A tryptophan sits in the middle of this binding site, on a helix it shares with glutamates and glutamines, beside a strand and a short loop. It belongs to our target, an acylphosphatase from Halodesulfovibrio, and facing it is a 63-residue minibinder.

Target: MARQRYIVTGKVQGVGFRYWTHHTAFSLGLHGWVRNLPDGSIELVADGDISTLQQFEEELWQGPIKGQVATVTPCDTNLREPLSGFSMH

Starting binder: QPPLGPGEKYSEAEFAAFMERIRELHEGGLSVEAIGRLIERIARLMTPEQRREAEEYLRRLRQ

Folding the sequences together gives this model.
């Protein structure tokens, strides 16, 4: 079990990205959350095994049909609380 | 939200970050086939020179 934070840039807000992320993470059995950031990017945190997180990142680079992802950047997180389910904030 | 038009391409910094990330993914075990899919997915954001560099990287992985 690992935890990874991602920042996603591109045409990613207003295109169903959070809903798509929730559905994709649920299908993979990942726990965490996704939210829009004020600068137009998406922030998300996902808990899962390392191979599943790698598969999830591959999906993030694609995103929903109406979106256009430019970058997916893994970054550090200070979150330590257990996460259950995958929520949209 | 403006679409990425024909002139919207990676800056040098964005391209370098993409190339570094796919190298890290490959080192972590992502297959050469998956790397190729990522490059093709992002190719629309690459200049011709950036595309040539990405394709050369992929060719080297396939050796």
């Amino acid at each position: 079990m690992a935890r990874q934070r991602y920042i996603v840039t591109g045409k990613v807000q207003g295109v169903g990205f959070r809903y798509w992320t929730h559905h994709t993470a649920f299908s993979l059995g990942l726990h965490g959350w996704v939210r829009n950031l004020p600068d137009g990017s998406i922030e998300l945190v996902a808990d899962g095994d390392i191979s599943t997180l790698q598969q999830f990142e591959e999906e993030l680079w694609q995103g929903p049909i109406k979106g256009q992802v430019a970058t997916v950047t893994p970054c550090d997180t200070n979150l330590r609380e257990p996460l259950s389910g995958f929520s949209m904030h | 939200q403006p679409p990425l038009g024909p002139g919207e391409k990676y800056s040098e910094a964005e391209f370098a970050a993409f190339m570094e990330r796919i190298r890290e993914l490959h080192e972590g075990g992502l297959s050469v086939e998956a790397i190729g899919r990522l490059i093709e997915r992002i190719a629309r954001l690459m200049t011709p020179e950036q595309r040539r560099e990405a394709e050369e990287y992929l060719r080297r992985l396939r050796q």

Every structure and outcome here is a computed prediction, so real binding may differ. Each mutant is made from, and compared with, the best design so far, called the incumbent.

## Mutant 1: R21→Q

R21, on the binder's first helix, forms a salt bridge with target E57 and rests against target P74. Tighter or looser binding after R21→Q?

Result: Much looser, in the prediction. The mutant has no reliable placement on the target. Glutamine is shorter and uncharged, so losing the salt bridge is a likely cause.

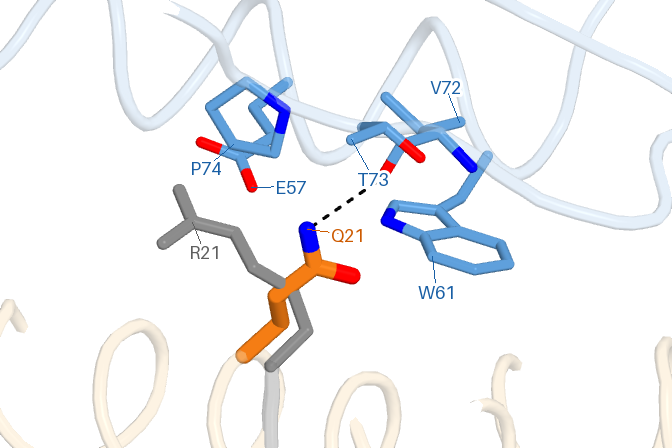
R21→Q, with the old side chain gray, the new one orange, and target residues including E57, W61 and P74 blue. Here and below, any dashes link polar atoms that lie close in one sampled model; some don't hold up in repeat predictions, and the text doesn't count them.

## Mutant 2: L30→S + L38→H

The binder's loop residue L30 grazes target Q54 and E58, while L38, on its second helix, lies against target W61. Could L30→S + L38→H weaken the interaction?

Result: Yes, it is predicted to weaken it greatly. No convincing bound arrangement emerges. Both edits replace a greasy side chain with a polar one, and either could be responsible.

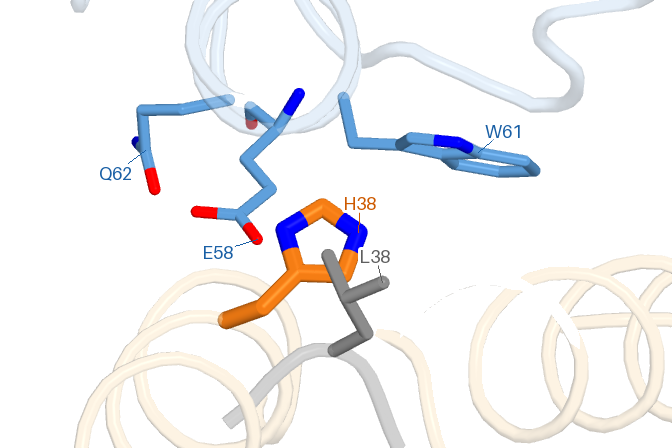
L38→H with target E58, W61 and Q62.

## Mutant 3: R41→E

R41, on the binder's second helix, leans on target Q62. How does predicted affinity change with R41→E?

Result: It falls sharply, and the binder's position becomes uncertain. Glutamate lacks arginine's reach and hydrogen-bond donors, and its charge may be unwelcome near an acidic target helix.

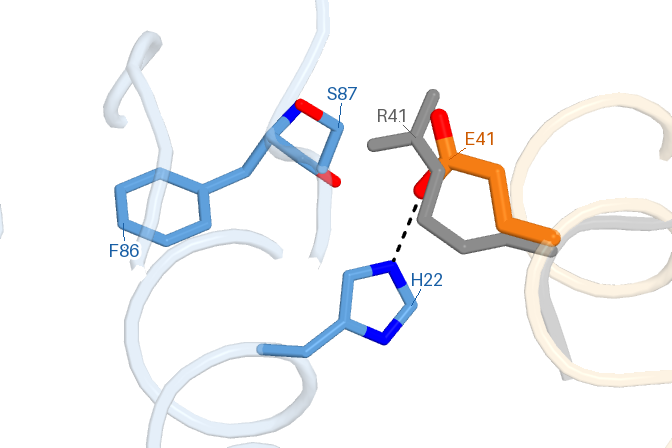
R41→E, with the incumbent overlaid on the mutant's pose, and target H22, F86 and S87.

## Mutant 4: L45→Y

Further along the binder's second helix, L45 touches target A70. Does the binder attach better after L45→Y?

Result: No, it is expected to attach far less well. The model cannot place it with confidence. Perhaps the space beside target A70 fits a leucine but not a bulky ring.

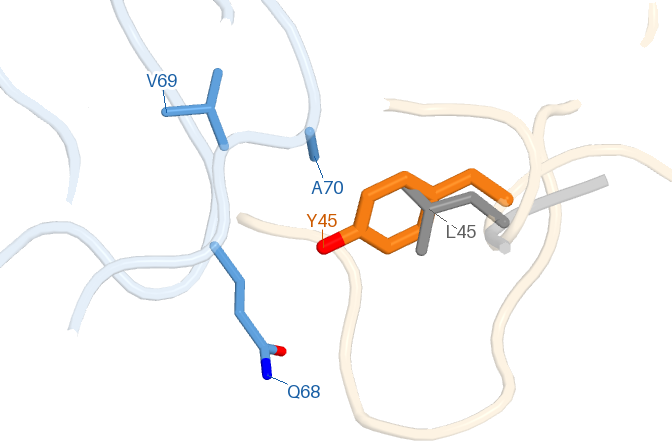
L45→Y with target Q68, V69 and A70.

## Mutant 5: A34→H + R41→Q

On the binder's second helix, A34 just reaches target E58, and R41 meets target Q62. Does A34→H + R41→Q raise binding?

Result: It doesn't; predicted binding drops steeply, with no dependable pose. Histidine may crowd the target helix, or glutamine may be too short to stand in for arginine.

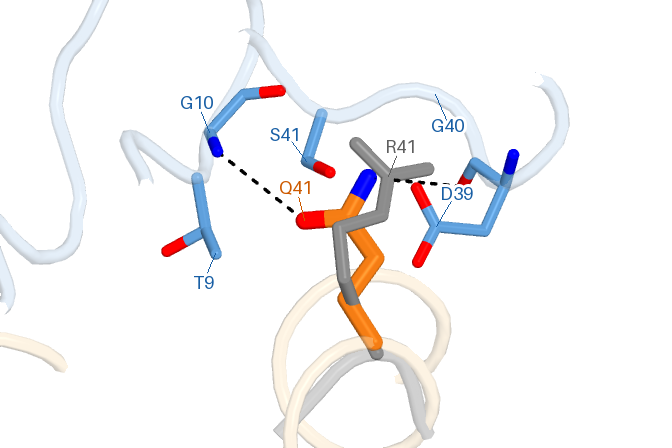
R41→Q, with the incumbent overlaid on the mutant's pose, and target T9, G10 and D39.

## Mutant 6: R41→F

This edit puts an aromatic ring where binder R41 rests on target Q62. Tighter or looser after R41→F?

Result: Far looser, the model predicts, and the docking is unresolved. With glutamate also faring badly, the position seems to need arginine's long, flexible, hydrogen-bonding side chain.

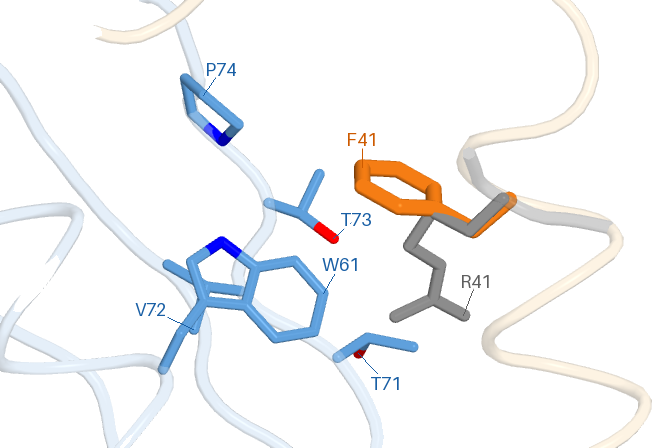
R41→F, with the incumbent overlaid on the mutant's pose, and target W61, V72 and P74.

## Mutant 7: L30→P

L30, in the loop joining the binder's first two helices, lightly brushes target Q54 and E58. Could L30→P weaken the interaction?

Result: Yes, a severe weakening is predicted. No trustworthy complex emerges. Proline restricts the backbone and might distort the turn that positions both helices.

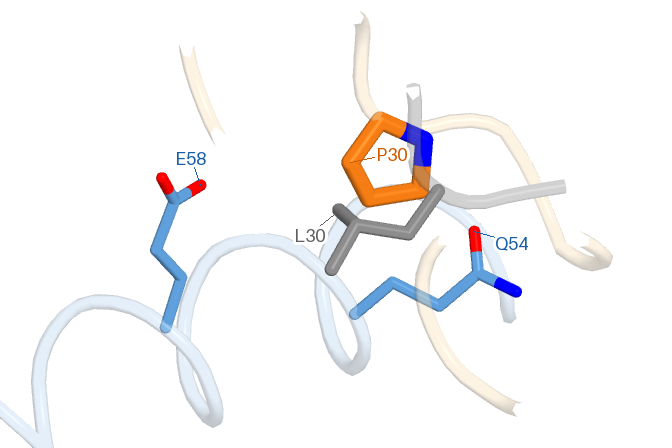
L30→P with target Q54 and E58.

## Mutant 8: L30→M

Methionine now replaces the same binder leucine at the edge of target Q54 and E58. What does L30→M do to predicted affinity?

Result: Predicted affinity rises, and this mutant becomes the incumbent. M30 only skims the same target residues, so the contacts don't explain the gain. A flexible, nonpolar chain may simply sit more comfortably here.

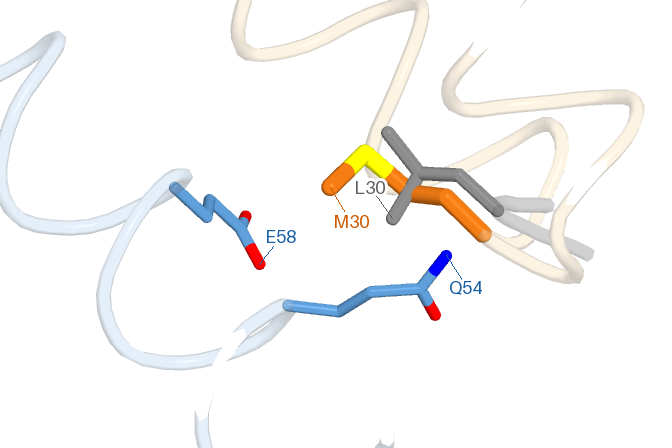
L30→M with target Q54 and E58.

## Mutant 9: P2→E + R37→S

Binder P2 makes no lasting target contact, while R37, on the second helix, forms a salt bridge with target E58. Does the binder attach better after P2→E + R37→S?

Result: No, its modelled attachment is much poorer, and its placement is unclear. Serine cannot keep the salt bridge, a plausible cause, though P2→E may contribute.

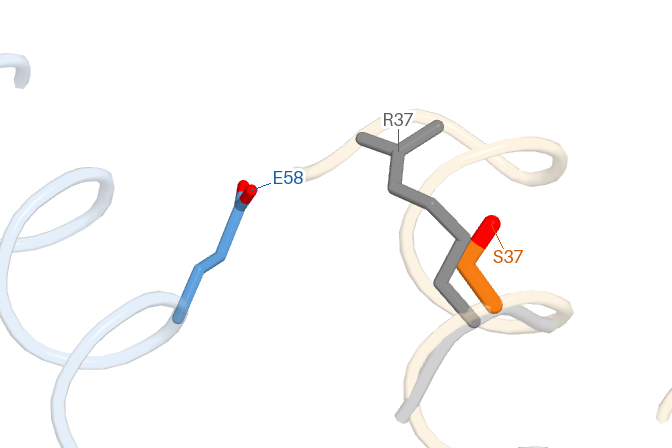
R37→S with target E58.

## Mutant 10: Q1→Y + M30→H

Q1, at the binder's tip, has no regular partner on the target, and binder M30 skims target Q54 and E58. Does Q1→Y + M30→H raise binding?

Result: It doesn't; computed binding is far lower, without a credible pose. A polar ring may suit the loop less than methionine does, but the two edits can't be separated.

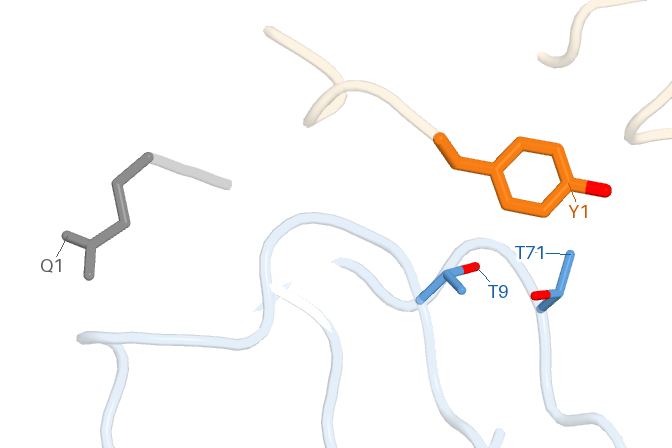
Q1→Y, with the incumbent overlaid on the mutant's pose, and target T9 and T71.

## Mutant 11: L38→S

Binder L38, which presses on target W61, now changes alone. Tighter or looser after L38→S?

Result: Much looser, by prediction, with no well-defined binding mode. Small, polar serine probably leaves the tryptophan poorly covered. A need for nonpolar contact would also fit the earlier mutant carrying L38→H.

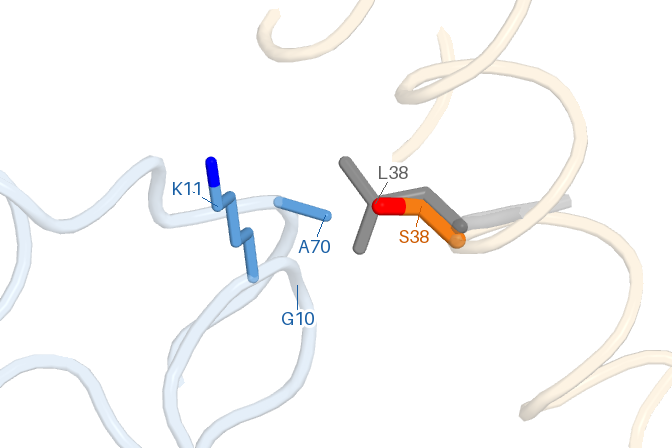
L38→S, with the incumbent overlaid on the mutant's pose, and target G10, K11 and A70.

## Mutant 12: P3→Q + Y10→R

In the binder's opening loop, P3 sits against target G10, and Y10 hydrogen-bonds to the backbone of target A70. Could P3→Q + Y10→R weaken the interaction?

Result: Yes, a large loss is expected. The model is unsure where the binder belongs. Either edit could loosen this loop's hold on the target.

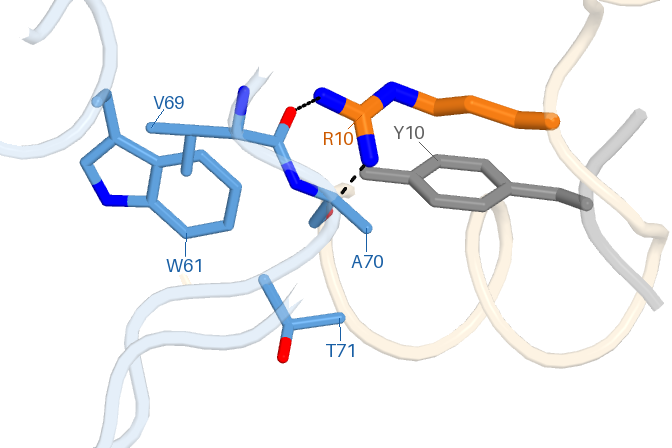
Y10→R with target W61, V69, A70 and T71.

## Mutant 13: P2→D + R37→M

Binder P2 has no consistent contact, whereas binder R37 pairs with target E58. How does predicted affinity respond to P2→D + R37→M?

Result: It falls a long way, leaving the pose in doubt. Methionine keeps much of arginine's length without its charge. That points again to the salt bridge, although both mutants lacking R37 also put an acid at binder position 2.

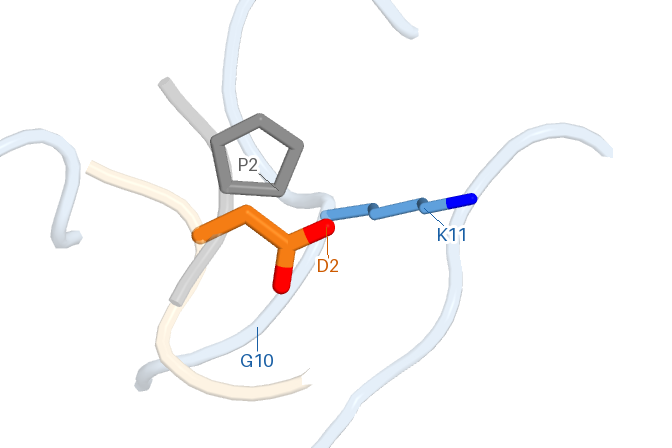
P2→D with target G10 and K11.

## Mutant 14: Q1→S

The binder's first residue, which doesn't steadily touch the target, shrinks to serine. Does the binder attach better after Q1→S?

Result: No, it is predicted to attach about as before, so the incumbent stays. S1 finds no stable partner either. Binder L4 loses its contact with target A70, at little apparent cost.

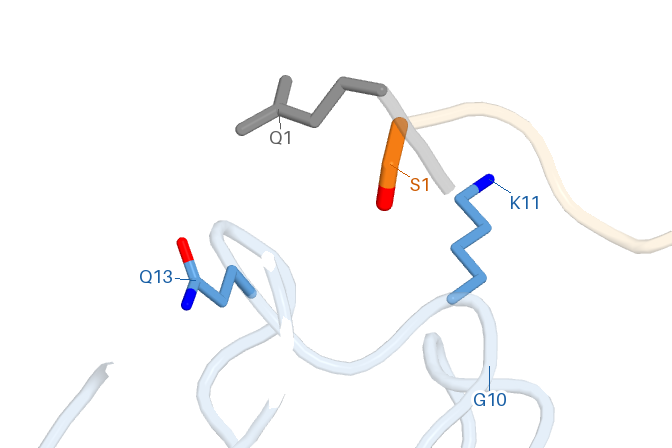
Q1→S with target G10, K11 and Q13.

## Mutant 15: L38→I

Binder L38, lying against target W61, gives way to its isomer. Does L38→I raise binding?

Result: It does, by a large predicted margin, and I38 joins M30 in the incumbent. I38 still meets target W61. Elsewhere, binder A34 settles against target E58, and binder R41 gains a hydrogen bond to the backbone of target G67. Isoleucine stays nonpolar but branches closer to the backbone, which may seat the whole helix better.

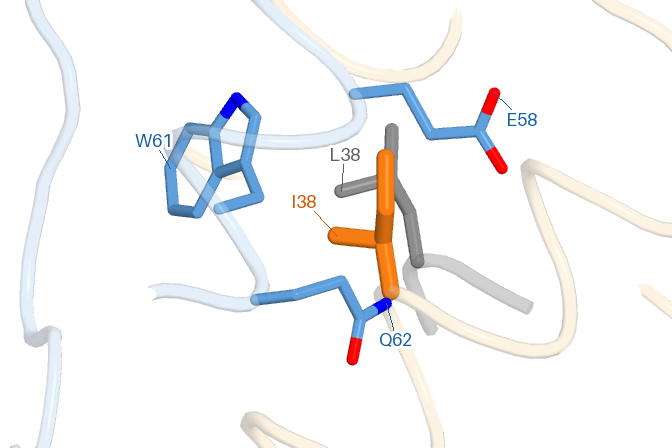
L38→I with target E58, W61 and Q62.

## Mutant 16: A34→Y

In the incumbent, little A34 tucks against target E58. Tighter or looser after A34→Y?

Result: Looser, the model predicts. Y34 touches target Q55 and E58, and binder R37 and I38 also rest on E58. But R37 loses its salt bridge to that glutamate, M30 loses its contact with it, and binder L25 loses a backbone hydrogen bond to target Q54. The ring seems to gain its contacts by disturbing better ones.

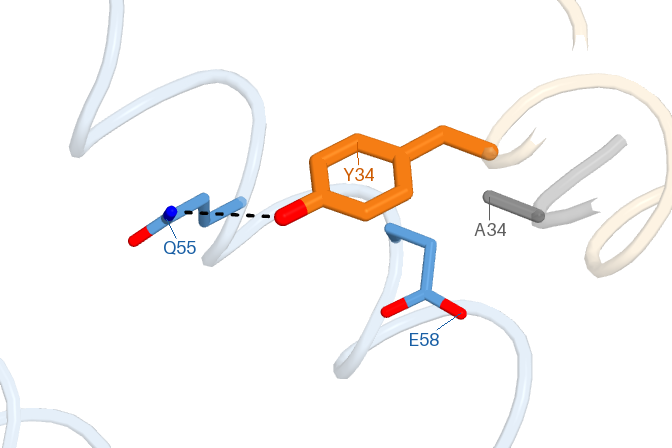
A34→Y with target Q55 and E58.

## Mutant 17: F18→P + I22→M

On the binder's first helix, F18 lies against target W61, while I22 makes no persistent target contact. Could F18→P + I22→M weaken the interaction?

Result: Unlikely; it is predicted to strengthen it, and both edits are kept. P18 and M22 both touch target W61, as binder R21 now does. Binder Y10 gains packing against target A70, and binder R41 a backbone hydrogen bond to target Q68, while L25 loses its bond to target Q54. Proline often disrupts helices, but here its smaller ring may let methionine and arginine close around the tryptophan. Neither edit can take the credit alone.

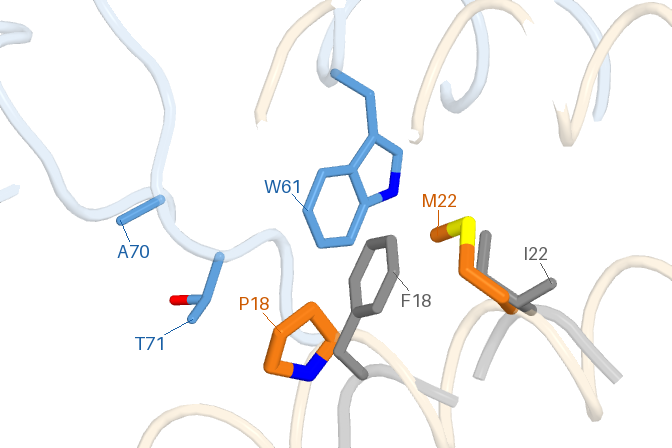
F18→P + I22→M with target W61, A70 and T71.

## What this target wants

The best design overall carries F18→P + I22→M + L30→M + L38→I. It is predicted to bind far better than the start, with a confidently modelled interface.

Final binder: QPPLGPGEKYSEAEFAAPMERMRELHEGGMSVEAIGRIIERIARLMTPEQRREAEEYLRRLRQ

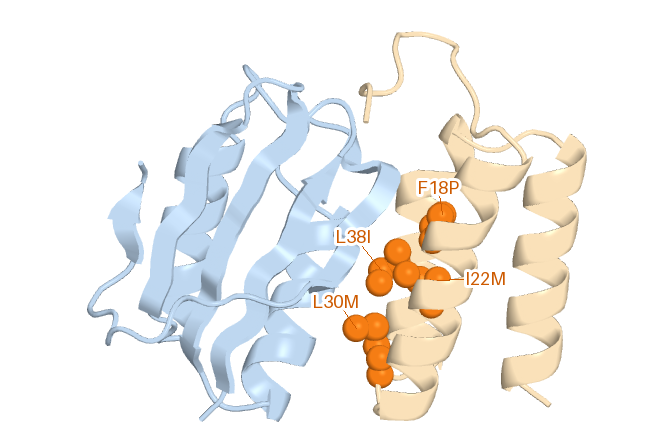
The final complex, with the target pale blue, the binder pale orange and side chains that differ from the start as orange spheres.

The predictions favor a nonpolar cradle around target W61, built from binder P18, M22, I38 and I42. Shape matters as well as greasiness, with isoleucine well ahead of leucine at position 38.

Around that core, they favor arginines. Binder R21 and R37 pair with target E57 and E58, while binder R41 hydrogen-bonds to the target backbone at Q62, P64 and G67. At the rim, the preferred binder has a flexible methionine at 30, a small residue at 34, and Y10 and L45 against target A70.

The edits to avoid, by these predictions, are replacing those arginines, putting polar residues at binder position 38 or proline at 30, and adding bulky rings at 34 or 45.